The starting design is a 73-residue minibinder that lays its four-stranded sheet and adjoining loops across helices and loops of the target, a putative L-PSP endoribonuclease from Pseudomonadota. All structures and binding effects here are computed, and none has been measured.

Target: MSKTIILIKDAPAPVGPYSQGVVMDGWVWTSGQVGLDPATGAMAGSDVAIQANQALRNIEAILRQGGSSLAQVVRVTVYLTNMDDFSAVNAVYANYFPNNFPARSCVEVSRLPLGALIEIDAMARSTRLPSY

Starting binder: MESSKLKLSVKRVGDLLLAFAKDDDDRPDLIAVKREDDKTFEITKFNGKIYSLSKFSEEEKAEIKAAFEKFLQ

Backbone model:
């Protein structure tokens, strides 16, 4: 019925009216993650590959708190400010999803928050079963 | 040129070079990037528990630089 809110230190603190992730009905949804370093609150680097790597680490931390993992992701959406970056993103992405790939959309947008080059979100199945 | 603890591999994607290192969980982790035609490269900040204790040492930064230079030769 009601959702469970994910709030952890190992992902960037929310800077607005959103949760890092939510758990409901055996599913975990993450918010869109940009390449912010959760320890400093700053972008982890200026290159899209560095930002993609950090965004995927942030997603992994959120999923773990939600009783899930990258292996249980069913859906990923990738937002880029430049579609020419897709190959570089894929090279990093493949380290996090090496097989049994999630469904994925990738789209180009005019801008992302904080001047980010990439934003990623994920939807995953939670392995945490209700105790009854 | 002796590496301390970084097991570096470099991969090319178009004009971009990506330096990866494996940590204790055996997943390659991106640690640096370089555009092939630029003189500059960017080192990622360690932010995981395995790497959160310190920044890259000067020796490790030199290893990363040397790995890119060796790959391009």
């Amino acid at each position: 019925m009601s959702k469970t809110i994910i709030l952890i230190k190992d992902a960037p603190a929310p800077v607005g009216p959103y949760s890092q992730g939510v758990v409901m009905d055996g599913w975990v949804w993450t918010s869109g993650q940009v390449g912010l370093d959760p320890a400093t609150g700053a972008m982890a680097g200026s290159d899209v590959a560095i930002q993609a790597n950090q965004a995927l680490r942030n997603i992994e931390a959120i999923l773990r708190q939600g009783g899930s993992s990258l292996a249980q992701v069913v859906r990923v959406t990738v937002y880029l400010t430049n579609m020419d970056d897709f190959s570089a993103v894929n090279a990093v992405y493949a380290n996090y999803f090496p097989n049994n790939f999630p469904a994925r959309s990738c789209v180009e947008v005019s801008r992302l928050p904080l001047g980010a080059l990439i934003e990623i979100d994920a939807m995953a199945r939670s392995t945490r079963l209700p105790s009854y | 040129m002796e590496s301390s603890k970084l097991k570096l591999s470099v991969k090319r994607v178009g004009d971009l070079l990506l330096a990866f290192a494996k940590d204790d969980d055996d997943r390659p982790d991106l640690i640096a990037v370089k555009r092939e035609d630029d003189k500059t490269f960017e080192i990622t900040k360690f932010n995981g528990k395995i790497y959160s204790l310190s920044k890259f040492s000067e020796e490790e930064k030199a290893e990363i630089k040397a790995a890119f230079e060796k790959f391009l030769q």

In the middle of the interface, binder L30, V33 and T44 gather around target I50. On one side, binder E42 hydrogen bonds to the target's G45–D47 loop, and binder R35 pairs with target D47. Elsewhere, binder R27 and D29 form salt bridges with target E60 and R57, respectively. Each variant is compared with the parent sequence, meaning the best design so far. All mutations are in the binder, as is any residue not labelled as the target's.

The first variant combines V33L, T44F and G48M. V33 rests against target D47 and I50, T44 also meets target I50, and G48 has no stable contact. Applied to the parent sequence, these mutations are predicted to disfavor binding, and they are dropped. No reliable bound arrangement emerges. Two larger side chains may crowd target I50, though losing a flexible loop glycine could also matter.

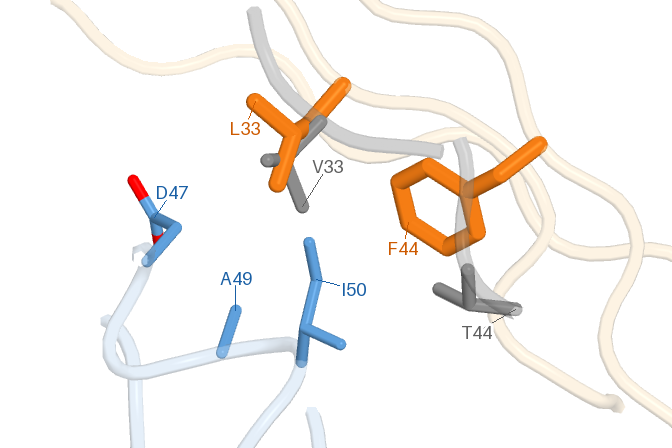
V33L and T44F beside target D47, A49 and I50, with old side chains in gray, new ones in orange and target residues in blue. These views use one predicted model apiece and draw its polar contacts as dashes; the discussion ignores those that don't recur across predictions.

Next come I43A, F46Y and Y51P. I43 grazes target I50, while neither aromatic residue holds a steady contact. This variant's predicted grip is tighter than before, so it becomes the parent sequence. Y46 now brushes target R57, A43 still grazes target I50, and P51 has no lasting partner. Such small contact changes hardly explain the gain, although proline could help by restricting the loop's shape.

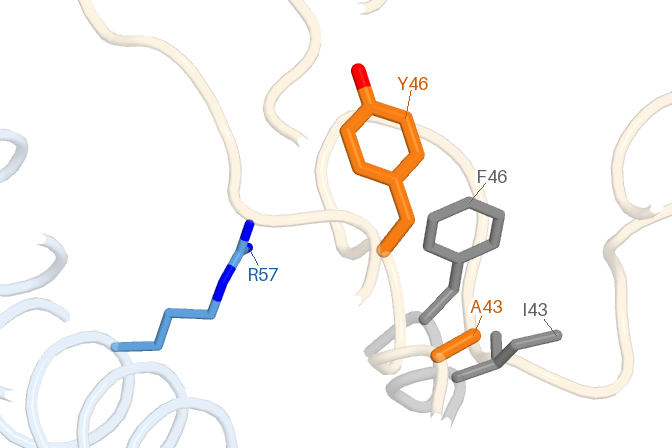
F46Y and I43A, shown with target R57.

K11Q and V13L alter the first strand, where K11 has no regular partner and V13 lies against target S87. Bearing these substitutions, the binder is expected to bind far less strongly, and the pair is discarded. The complex cannot be placed with confidence. Perhaps position 13 has little spare room, or the strand benefits from β-branched valine.

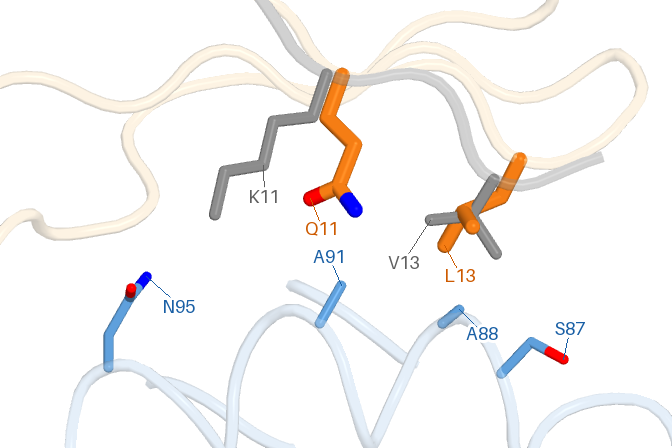
V13L and K11Q, with target S87, A88, A91 and N95.

P28S and D29N replace a proline resting on target N95 and an aspartate paired with target R57. In the model, the pair disfavors binding and is not kept. S28 makes a backbone hydrogen bond to target N95, but N29 has no steady contact. R27 also loses its packing against target N95 and Y96, and K45 loses a salt bridge to target D37. The rigid proline may have been helping to position R27.

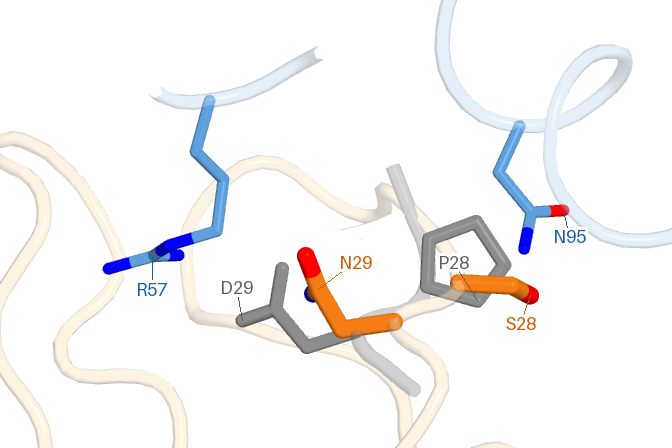
P28S and D29N near target R57 and N95.

R27K is tried with T44E. R27 bridges to target E60 and lies along target N95 and Y96, while T44 touches target I50. The computed grip is far looser than before, so the parent sequence stands. With no dependable pose, the cause is uncertain. Lysine lacks arginine's flat, multiply hydrogen-bonding head, and glutamate puts a charge beside a hydrophobic side chain.

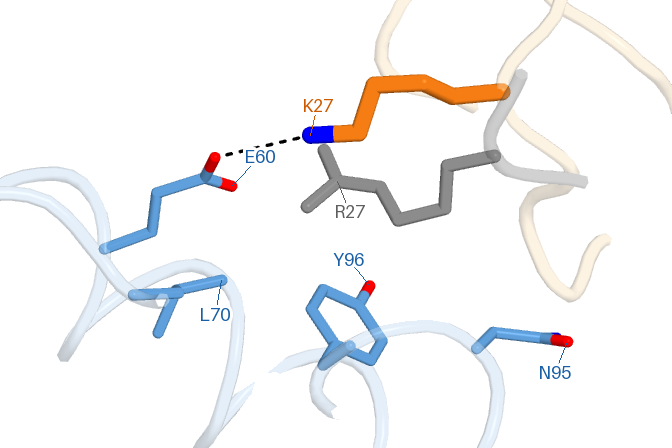
R27K with target E60, L70, N95 and Y96.

R27N, R35Q and E42Q swap charged groups for amides. R27 and R35 pair with target E60 and D47, and E42 hydrogen bonds to target S46 and the backbone of target S46 and D47. With these substitutions, the binder is predicted to bind much less strongly, and none is retained. No convincing complex forms in the model. Amides cannot make salt bridges and generally accept hydrogen bonds more weakly than carboxylates, so several anchors may weaken together.

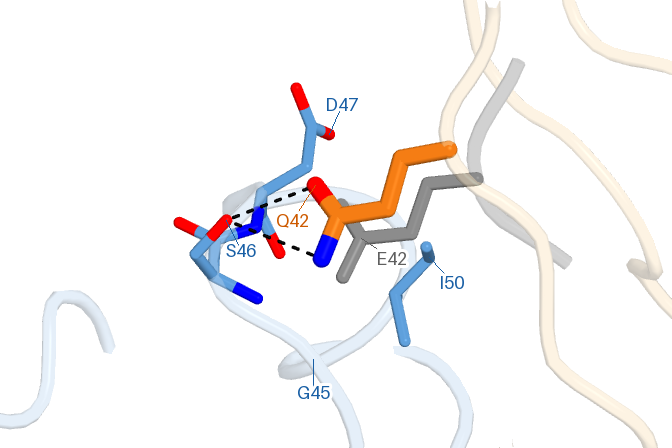
E42Q beside target G45, S46, D47 and I50.

D29E and R35L change the salt-bridge partners of target R57 and D47, respectively. Applied to the parent sequence, they strongly disfavor predicted binding and are set aside. E29 keeps its bridge, whereas L35 makes no stable contact. Removing the positive charge near target D47 with nothing in return is a plausible cost, but the longer glutamate could contribute too.

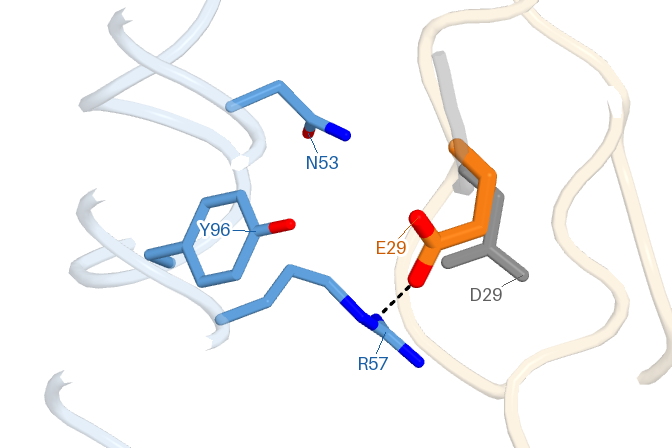
D29E with target N53, R57 and Y96.

Another variant carries L30W and E42T. L30 sits against target A49 and N53, and E42 holds the target's G45–D47 loop and touches target I50. Its modelled grip is much looser, and it goes no further. The binder shifts, leaving W30 without a steady contact and T42 just skimming target D47 and I50. R27 comes off target N95 and Y96, and R35 loses its salt bridge. Tryptophan may be too bulky here, and threonine too short to reach the loop backbone.

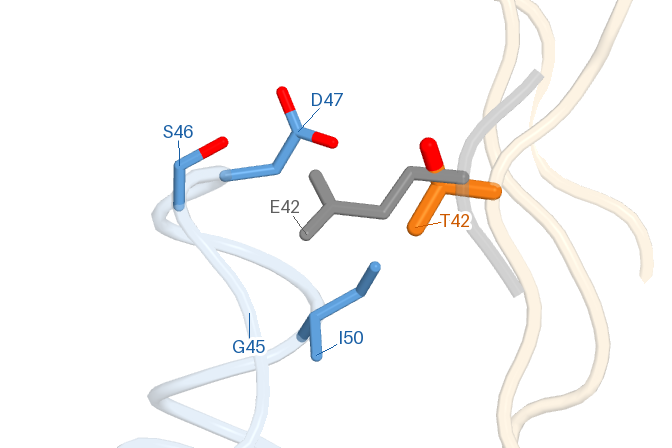
E42T near target G45, S46, D47 and I50.

V13F, F20Y and R27K come together. V13 touches target S87, F20 touches target N95, and R27 engages target E60, N95 and Y96. Bearing all three, the binder is computed to bind far less strongly, leaving the parent sequence unchanged. There is no trustworthy pose to inspect. Enlarging V13 and replacing R27 have each accompanied losses before, but neither has been tested alone.

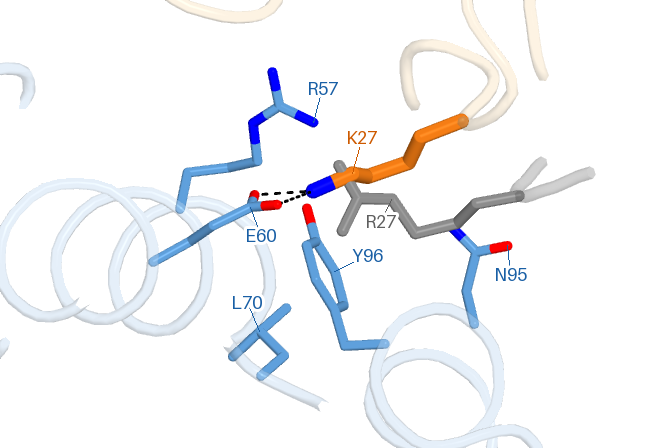
R27K with target R57, E60, L70, N95 and Y96.

Then come L16K, R35K and L53V. L16 lightly touches target D47, A49 and A88, R35 bridges to target D47, and L53 has no consistent contact. The combination is predicted to favor binding and is carried forward. K16 now lies against target D47 and takes over the salt bridge, K35 has no steady partner, and V53 brushes target D37. Position 16 may be the better place from which to reach that carboxylate.

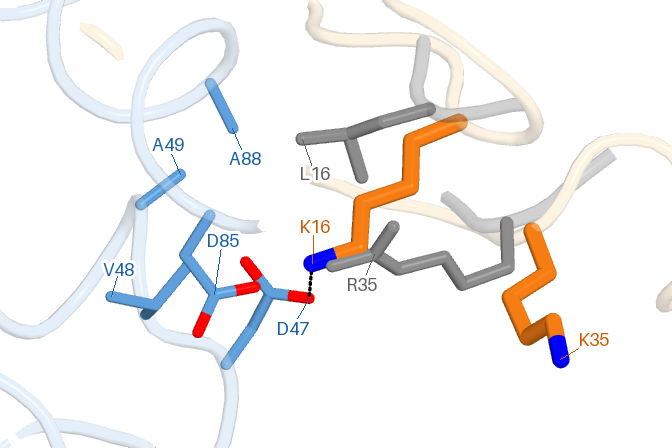
L16K and R35K with target D47, V48, A49, D85 and A88.

The next set is L18M, D29V and Y46P. L18 skims target A49, A88, A91 and V92, D29 bonds to target N53 and R57, and Y46 leans on target R57. The predicted grip is about as tight as before, so the parent sequence stays. In a shifted pose, M18 packs against target A91 and K16 against target A88, but T44 leaves target I50. V29 and P46 only graze target N95 and R57, respectively. The gains and losses may roughly cancel.

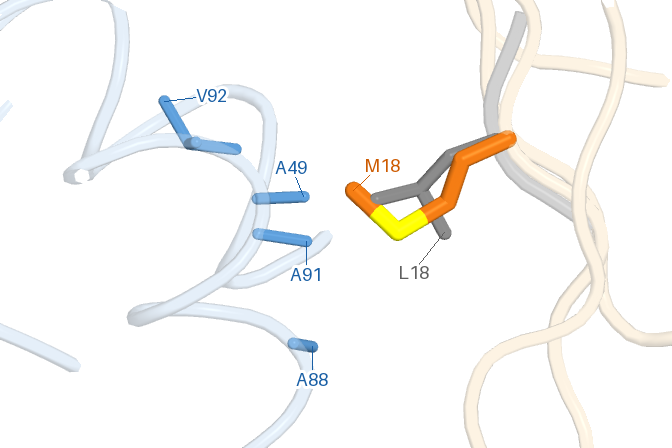
L18M beside target A49, A88, A91 and V92.

V33T and E36L change a valine lying on target D47 and I50 and a loop glutamate with no stable contact. With both, the binder is expected to bind with essentially unchanged strength, and neither is adopted. T33 keeps valine's contacts, probably because their shapes are similar. Elsewhere, T44 gains a hydrogen bond to the backbone of target A44, F20 leaves target N95, and R27 approaches the similarly charged target R57.

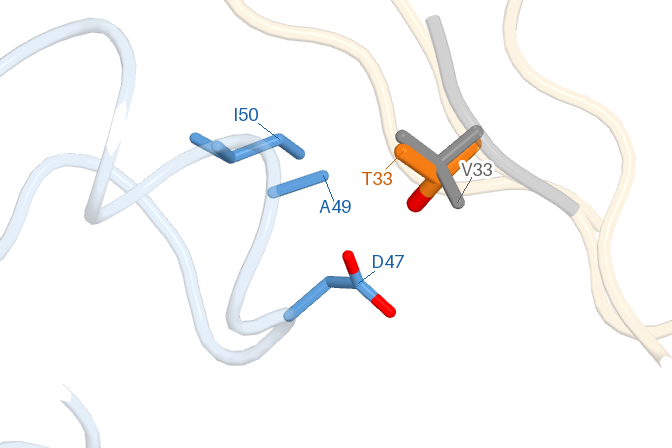
V33T with target D47, A49 and I50.

E2S, S4E and K39G affect loop residues that have no steady hold on the target. Applied to the parent sequence, they are roughly binding-neutral in the model and are left behind. The replacements find no partners either, as one might expect away from the interface. Again F20 loses target N95 and R27 nears target R57, so those shifts seem unspecific.

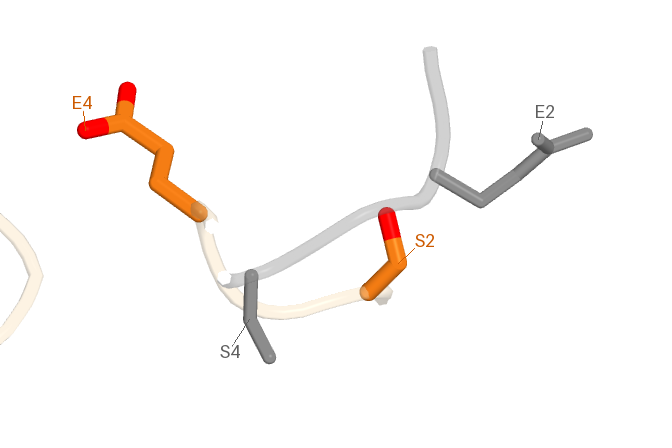
E2S and S4E, with the old binder laid onto the new pose and no target residue close enough to draw.

L18K is paired with E42D. L18 lightly contacts the target's A49, A88, A91 and V92, while E42 hydrogen bonds to the target's S46 and D47. The variant's expected grip is far looser, and it is discarded. No reliable pose is found. Lysine may bury a charge against a nonpolar patch, and aspartate, one carbon shorter than glutamate, may fall short of the loop.

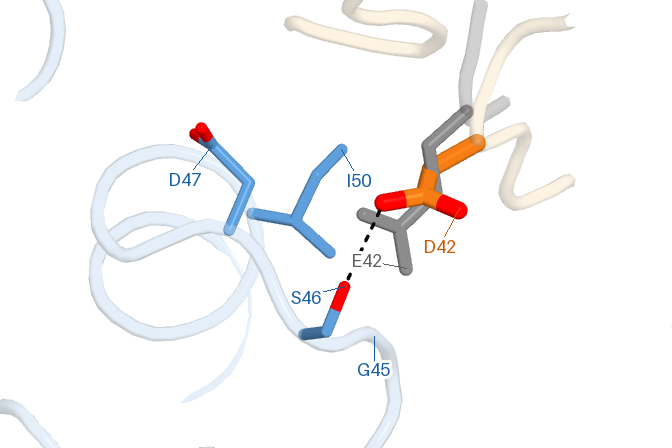
E42D beside target G45, S46, D47 and I50.

K16L and P51Y restore two starting residues. K16 is paired with target D47, and P51 has no persistent contact. Bearing these reversions, the binder has about the same predicted affinity, so K16 and P51 remain. L16 merely grazes target D47 and A88. Y51, however, lies against target R57, E60, A61 and R64, hydrogen bonds to that R64, and makes a backbone hydrogen bond with target Q54. D23 gains a bridge to target R57, which R27 also approaches, and S52 meets target P38. The added contacts may offset the lost salt bridge.

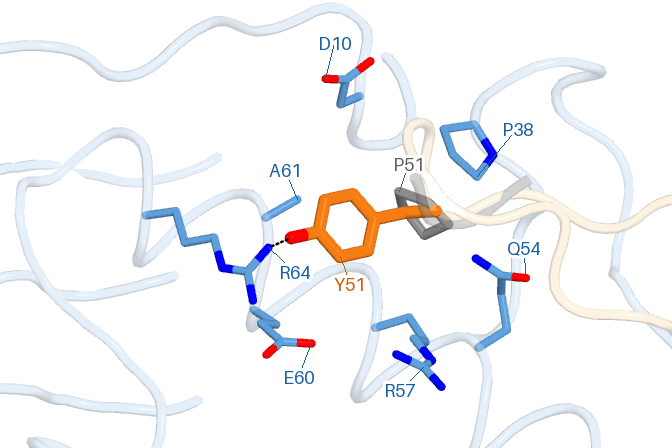
P51Y with target D10, P38, Q54, R57, E60, A61 and R64.

D23L and I50K are both loop mutations. Binder D23 has no steady contact, and binder I50 just reaches target D10. Together they favor binding in the prediction and join the parent sequence. K50 makes a backbone hydrogen bond with target R57, L23 has no regular partner, and R27 sits near target R57 despite their like charges. A backbone bond does not require lysine, so the benefit may come from how the loop settles.

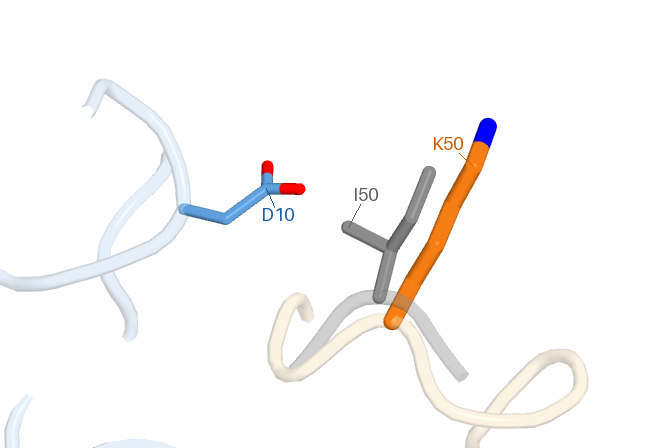
Binder mutation I50K, shown with target D10.

D29V and T44V put valines on adjacent strands. D29 hydrogen bonds to target N53 and bridges to target R57, while T44 rests on target I50. This variant's computed grip is tighter than before, and both mutations are kept. V29 only brushes target N53, R57 and Y96, V44 stays against target I50, Y46 gains a hydrogen bond to target N53, and F20 loses contact with target A91. Replacing threonine's hydroxyl with a methyl plausibly suits the neighboring isoleucine, and Y46 may take over part of the aspartate's role.

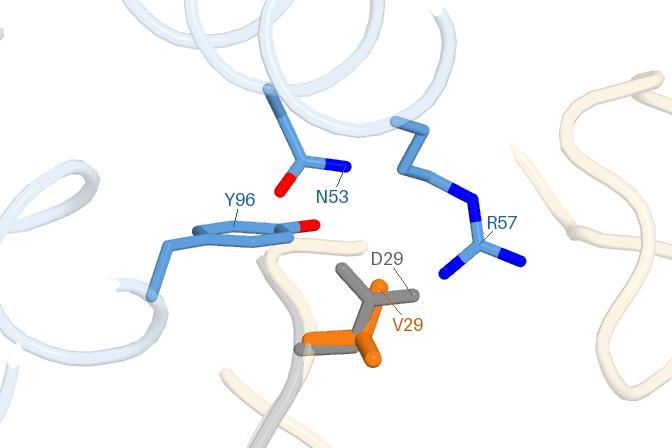
D29V near target N53, R57 and Y96.

That variant is the best overall, with predicted binding far better than the starting design's. It carries L16K, D23L, D29V, R35K, I43A, T44V, F46Y, I50K, Y51P and L53V.

Final binder: MESSKLKLSVKRVGDKLLAFAKLDDDRPVLIAVKKEDDKTFEAVKYNGKKPSVSKFSEEEKAEIKAAFEKFLQ

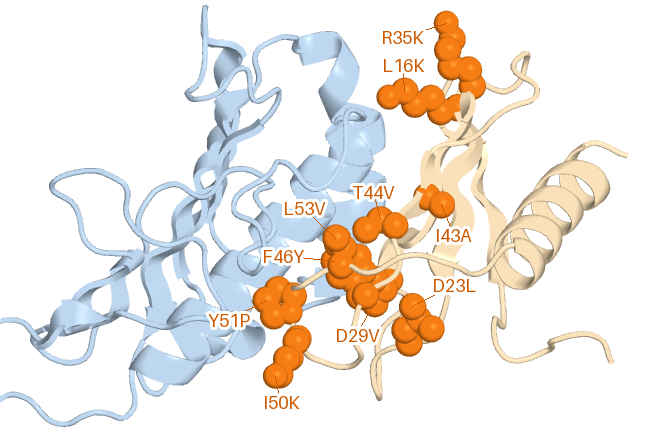
The whole final complex, with the target in pale blue, the binder in pale orange and side chains that differ from the start as orange spheres.

Because every variant carries several mutations, the preferences at single positions are inferences. At the center, the predictions favor modest aliphatic side chains, L30, V33 and V44, around target I50, with threonine tolerated at 33. They also favor a compact V13 against target S87 and A88. Long, charged side chains flank this core: E42 reaches the backbone of target S46 and D47, K16 pairs with target D47, and R27 pairs with target E60 while lying along target N95 and Y96, with P28 beside it.

The favored design also engages the target through a loop. Y46 hydrogen bonds to target N53 and Q54, G48 and K50 make backbone hydrogen bonds with target R57, P51 rests on target D10, P38 and R57, and V53 meets target D37. The salt bridge from position 29 appears dispensable. The predictions argue against extra bulk at 13, 30, 33 or 44, a charge at 18 or 44, and replacing R27 or E42, even with a residue of the same charge.